# Side-chain edits in a minibinder against Fc receptor-like protein 3

The target was Fc receptor-like protein 3 from the narwhal, Monodon monoceros, in a sequence that may cover just one domain. Its binding site combined strands and loops bearing aromatic, polar and charged side chains.

Target sequence: VPVSQPVLTLRAPRAQTVVGDMMELHCEAQRGSPPIWYHFYHEDVSLGSSSSPFGRGASFNLLLTAEHSGNYFCEADNGQGFQRSNTVSLTVRVPVSQPVLTL

Starting 79-residue minibinder: MEVWEIIAILREGKEIMESDLENLLRSAGVRAEAKWDKRSNAFTVKIWVKNIEEAKEALKLVKEELGEYFDSVRVRFLQ

All structures and binding changes described here were predicted computationally, not observed. At each step a script edited the incumbent, the best design so far.

## Step 1: V73L+R74K

Both edits lay in binder strand 4. Val73 grazed target Asp44, while Arg74 contacted target Tyr41, Asp44, Phe73 and Phe82 and formed a salt bridge with Glu75. The variant was predicted to bind worse than the incumbent and could not be placed reliably. Lysine keeps the charge but lacks arginine's flat guanidinium group, which may have mattered, although Leu73 could also have been responsible.

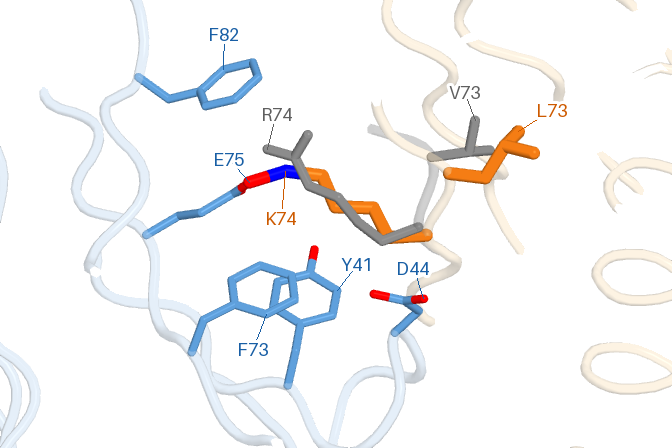
V73L+R74K beside target Tyr41, Asp44, Phe73, Glu75 and Phe82, with old side chains gray, new ones orange and target residues blue. Dashes in these pictures mark polar contacts in a single prediction; the discussion ignores those that don't recur across predictions.

## Step 2: K56W+R74Q

Binder Lys56, in helix 2, rested against target Val45, and Arg74 paired with target Glu75. Judged against the incumbent, the predicted hold was far looser, and no dependable pose emerged. Tryptophan's bulk, glutamine's smaller packing surface or both may have been the cause.

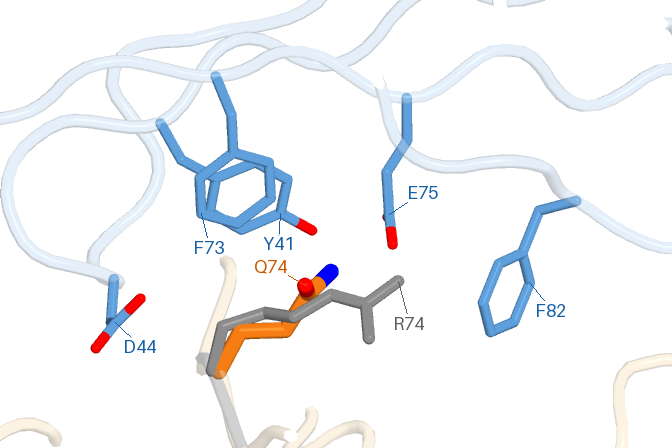
R74Q laid onto the earlier pose, near target Tyr41, Asp44, Phe73, Glu75 and Phe82.

## Step 3: A42L+S72D

Binder Ala42, in strand 3, contacted target Phe82, while Ser72, in strand 4, only brushed target Arg84. With these edits, the binder was expected to bind about the same. Leu42 still met Phe82 and Asp72 formed a salt bridge with Arg84, but binder Arg39 lost its hydrogen bond to target Gly79 and binder Ser40 its packing against Phe82. Gains and losses may have cancelled.

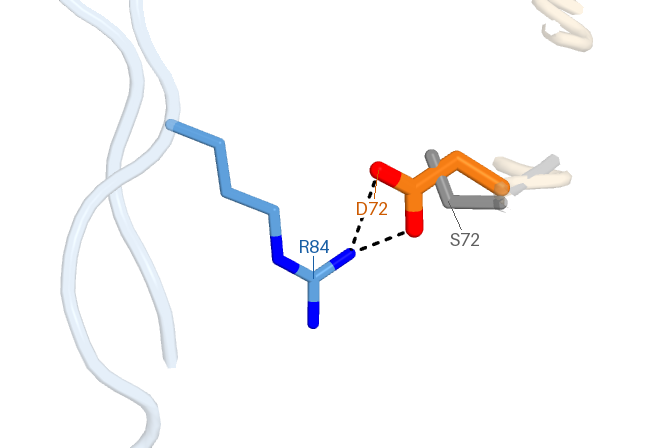
S72D beside target Arg84.

## Step 4: N41G

Binder Asn41, in strand 3, had no persistent target contact. The variant was modelled as roughly the incumbent's equal. Glycine made no contact either, suggesting that this side chain contributed little.

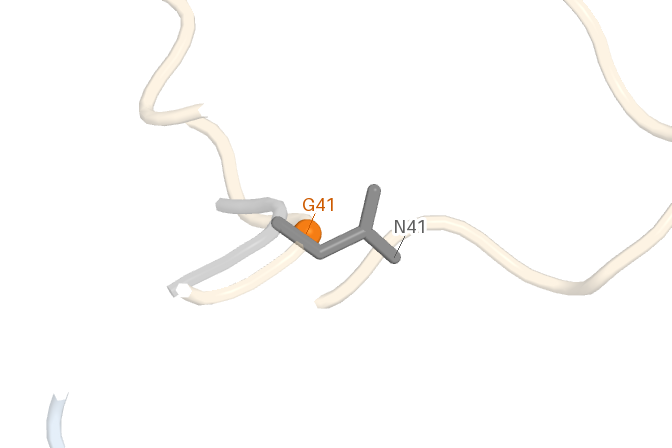
N41G, with no target residue close enough to draw.

## Step 5: T44I

Binder Thr44, further along strand 3, also lacked a lasting contact. The predicted hold was neither appreciably firmer nor looser. The more hydrophobic isoleucine apparently found nothing to pack against in this setting.

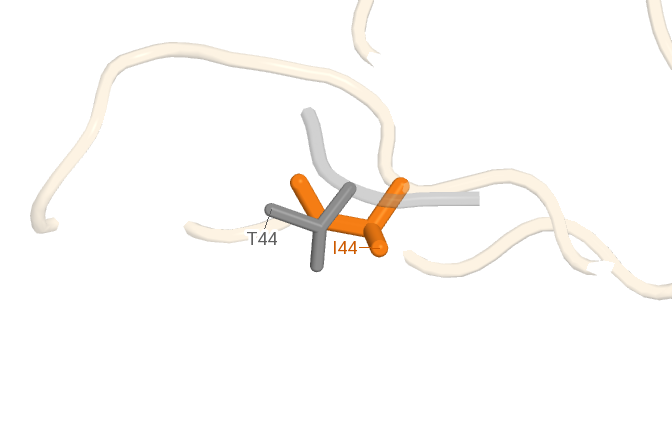
T44I, with no target residue near enough to show.

## Step 6: R39F+R74E

Binder Arg39, in a loop, hydrogen-bonded to the backbone of target Gly79 and leaned on Gln80; Arg74 paired with target Glu75. The variant was expected to bind far worse, and its placement was uncertain. Glu74 would face the acidic target residues Asp44 and Glu75, and phenylalanine has no side-chain hydrogen-bond donor, so either edit could have hurt.

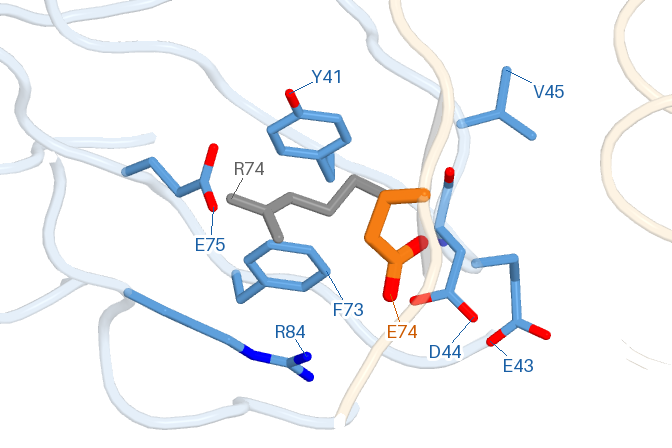
R74E laid onto the earlier pose, among target Tyr41, Glu43, Asp44, Val45, Phe73, Glu75 and Arg84.

## Step 7: V75N

Binder Val75, in strand 4, made backbone hydrogen bonds with target Asp44 and Ser46 and packed against Val45. The variant was predicted to be a far worse binder and had no trustworthy pose. Asparagine is polar and less suited to strands than valine, so it probably undermined both the packing and the backbone pairing.

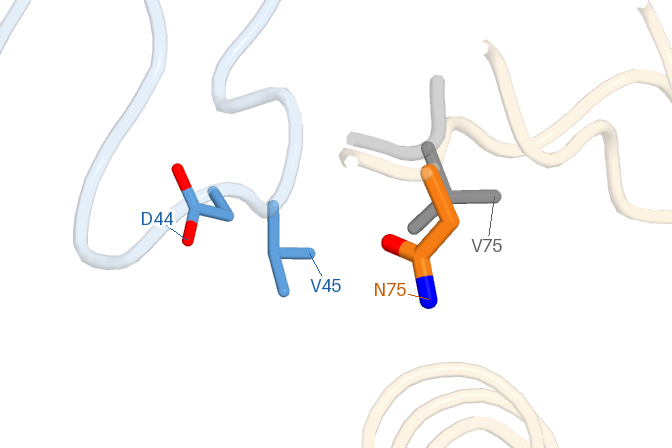
V75N beside target Asp44 and Val45.

## Step 8: V75K+R76H

These edits replaced binder Val75, which paired with the target backbone, and its neighbor Arg76, which lay against target Tyr41. The computed hold was far looser than the incumbent's, with no reliable pose. A charge beside target Val45 was plausibly unfavorable, though the shorter histidine may have contributed.

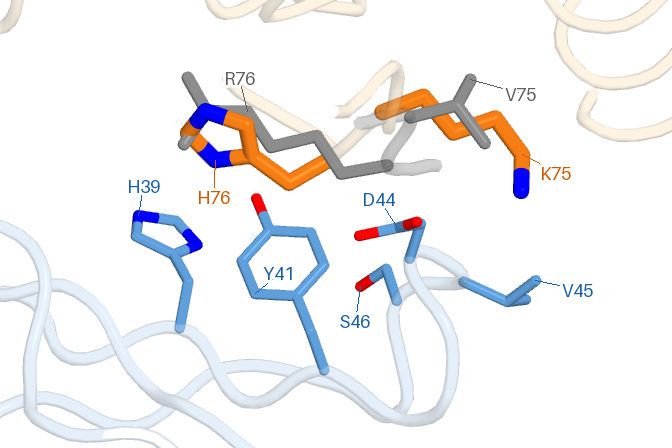
V75K+R76H near target His39, Tyr41, Asp44, Val45 and Ser46.

## Step 9: L59F

Binder Leu59, in helix 2, packed against target Asp44. With phenylalanine there, the binder was expected to bind worse. The ring kept that contact, but binder Ile52 lost target Val45 and binder Lys63 lost its salt bridge to Asp44. The added bulk may have displaced the helix.

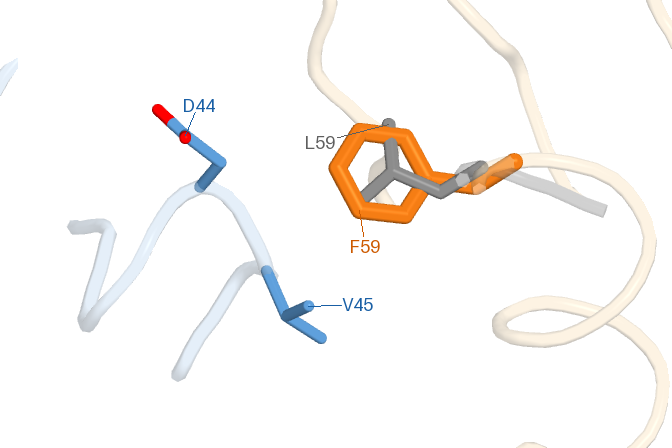
L59F beside target Asp44 and Val45.

## Step 10: R76F

This edit changed only binder Arg76, which contacted target Tyr41. The variant was predicted to be a worse binder than the incumbent and could not be positioned confidently. A rigid, nonpolar ring seemingly could not replace arginine's reach and polar tip.

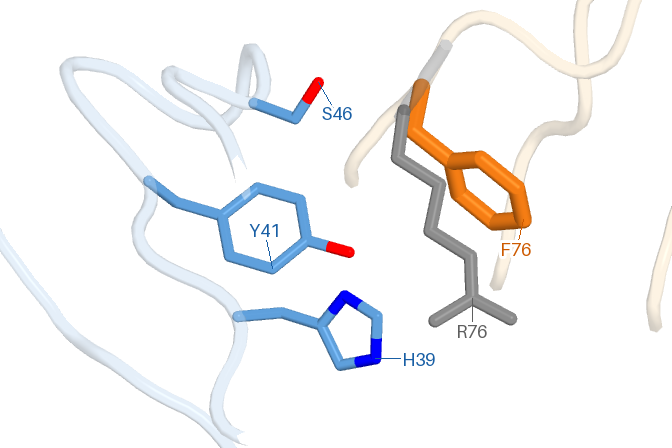
R76F near target His39, Tyr41 and Ser46.

## Step 11: V75R

Arginine replaced binder Val75, the residue against target Val45. The modelled hold was far looser, and no credible pose was found. Together with the asparagine and lysine variants, this suggested a need for a compact, hydrophobic side chain.

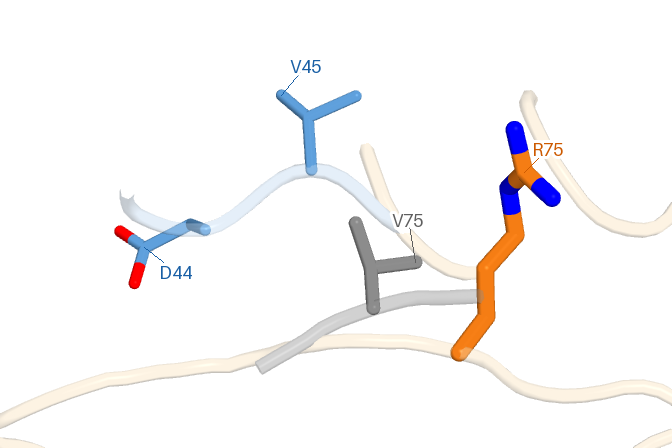
V75R beside target Asp44 and Val45.

## Step 12: S72A

Binder Ser72 made only glancing contact with target Arg84. With alanine in place, predicted binding was about the same. The contact stayed marginal, so the hydroxyl appeared dispensable in this design.

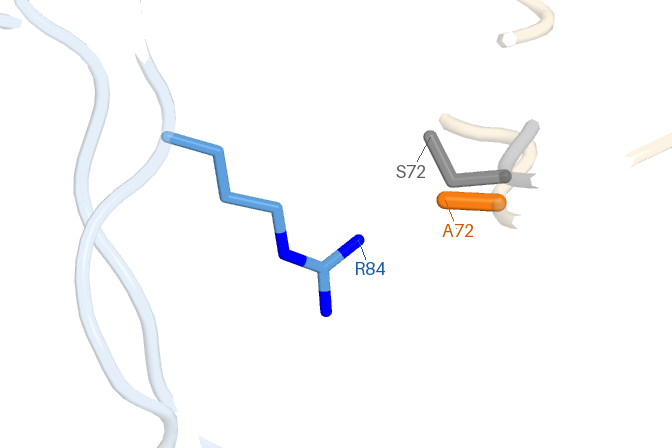
S72A beside target Arg84.

## Step 13: E5M

Binder Glu5, in strand 1, had no sustained target contact. The variant was predicted to be a better binder and became the new incumbent, the first edit carried forward. Met5 did not engage the target either, so the contacts did not explain the gain.

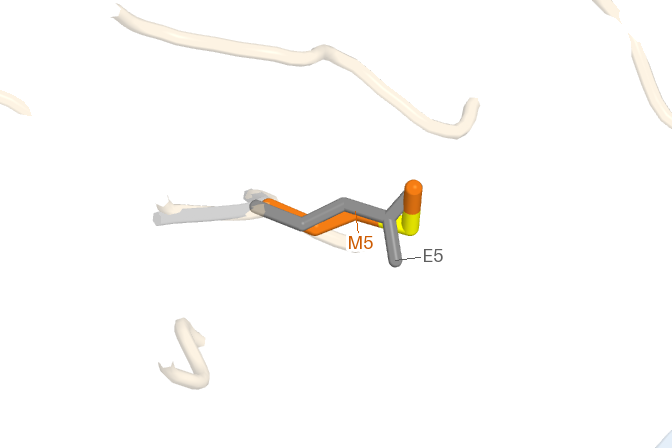
E5M, with no target residue within drawing distance.

## Step 14: A42I

Binder Ala42 sat against target Phe82. Judged against the Met5 incumbent, the predicted hold was looser. Ile42 still touched Phe82, but binder Ile7 no longer did; binder Arg39 also lost target Gln80, and binder Ser40 its hydrogen bond to the Phe82 backbone. The leucine variant had lost neighboring contacts too, so larger side chains may crowd this target loop.

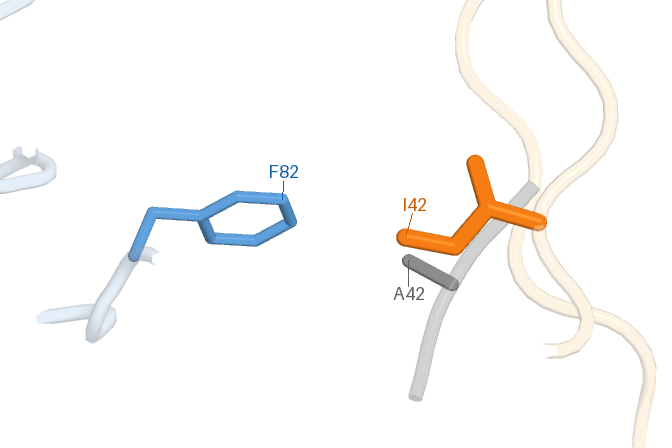
A42I beside target Phe82.

## Step 15: S40A

Binder Ser40, in a loop, packed against target Phe82 and hydrogen-bonded to its backbone. With alanine there, the binder was expected to bind worse. Ala40 retained only the packing, binder Ile7 and Ala42 lost Phe82, and a hydrogen bond that the incumbent's Ser72 made to target Arg84 disappeared. The Ser40 hydroxyl probably helped align this part of the interface.

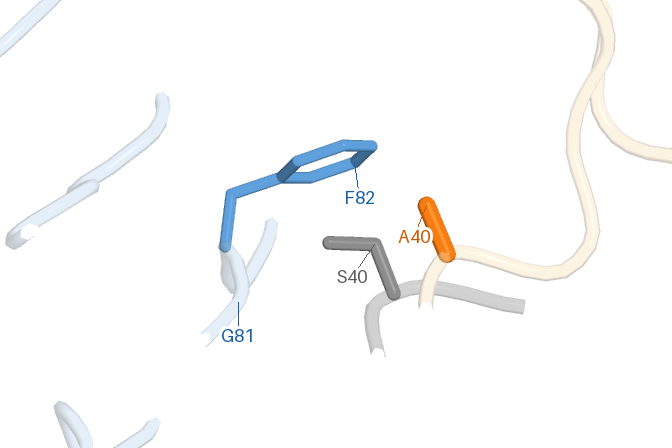
S40A beside target Gly81 and Phe82.

## Step 16: L59Y+R76N

Binder Leu59 contacted target Asp44, and Arg76 now lay against both target His39 and Tyr41. The variant was computed to be a far worse binder, without a dependable pose. Both edits may have contributed, since a ring at 59 and the removal of Arg76 had each been unfavorable alone.

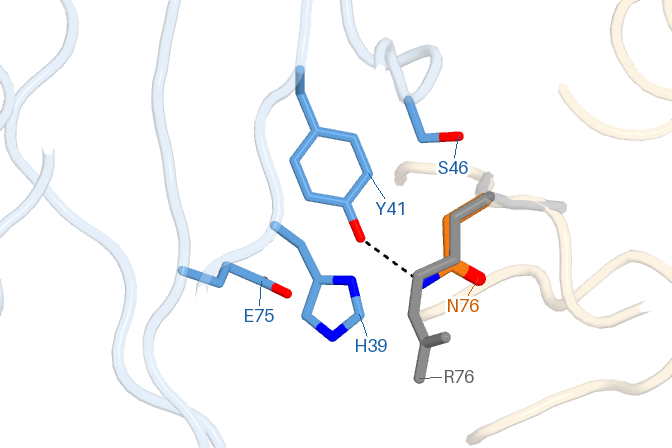
R76N near target His39, Tyr41, Ser46 and Glu75.

## Step 17: T44I+R74Y

Binder Thr44 had no regular contact. Arg74 packed against target Tyr41, Asp44 and Phe73 and paired with Glu75, but also lay near the like charge of target Arg84. The predicted hold was far firmer, and the variant became the incumbent.

Ile44 now reached target Phe82. Tyr74 kept the packing against Tyr41, Asp44 and Phe73, and both packed against and hydrogen-bonded to Glu75. A neutral ring with a hydroxyl plausibly preserved arginine's flat surface and hydrogen bonding without repelling Arg84. T44I alone had changed little before Met5 was introduced, but R74Y was never tried alone, so the gain belonged to the pair.

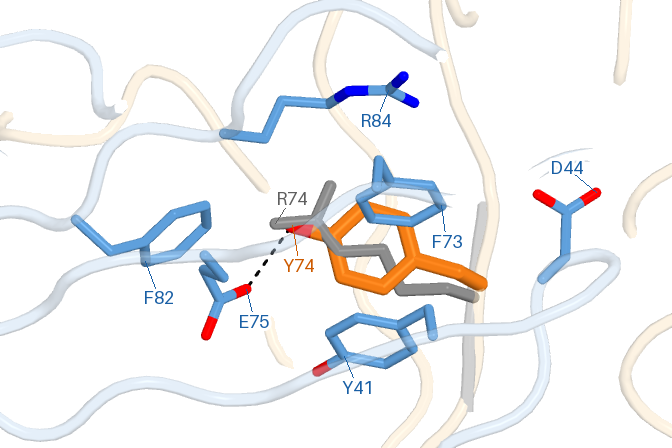
R74Y among target Tyr41, Asp44, Phe73, Glu75, Phe82 and Arg84.

## The resulting design

The best design overall carried E5M+T44I+R74Y. It was predicted to bind far better than the starting design, with a confidently modelled interface.

Final sequence: MEVWMIIAILREGKEIMESDLENLLRSAGVRAEAKWDKRSNAFIVKIWVKNIEEAKEALKLVKEELGEYFDSVYVRFLQ

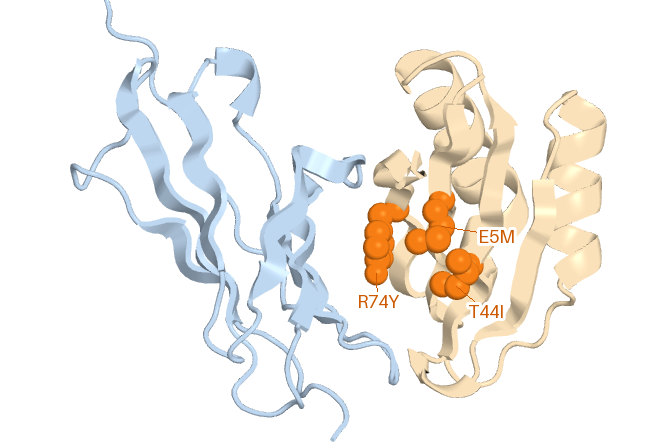
The whole final complex, with the target pale blue, the binder pale orange and the side chains that differ from the start as orange spheres.

## What the target wants from a binder

The predictions favored an interface built on binder strand 4. Position 75 suited a compact hydrophobic residue, valine, packing against target Val45 while its backbone paired with Asp44 and Ser46. Position 74 suited a broad, flat side chain able to hydrogen-bond to target Glu75, with tyrosine faring best in combination with Ile44. Position 76 favored arginine, which finally contacted target His39 and hydrogen-bonded to Tyr41.

Around target Phe82, the favored arrangement was a hydrophobic cluster of binder Ile7, Ile9, Ile44 and the small Ala42, with Ser40 and Arg39 hydrogen-bonding to the target loop's backbone. In helix 2, binder Lys56 met target Val45, while Leu59 and the positively charged Lys63 engaged Asp44. Methionine was preferred to glutamate at binder position 5 for reasons that remained unclear, and positions 41 and 72 tolerated the edits tried.

The predictions disfavored polar or charged residues at binder position 75, rings at 59, isoleucine at 42, and the loss of Arg76 or the Ser40 hydroxyl. Variants with lysine, glutamine or glutamate at 74 also fared poorly, although each carried a second edit.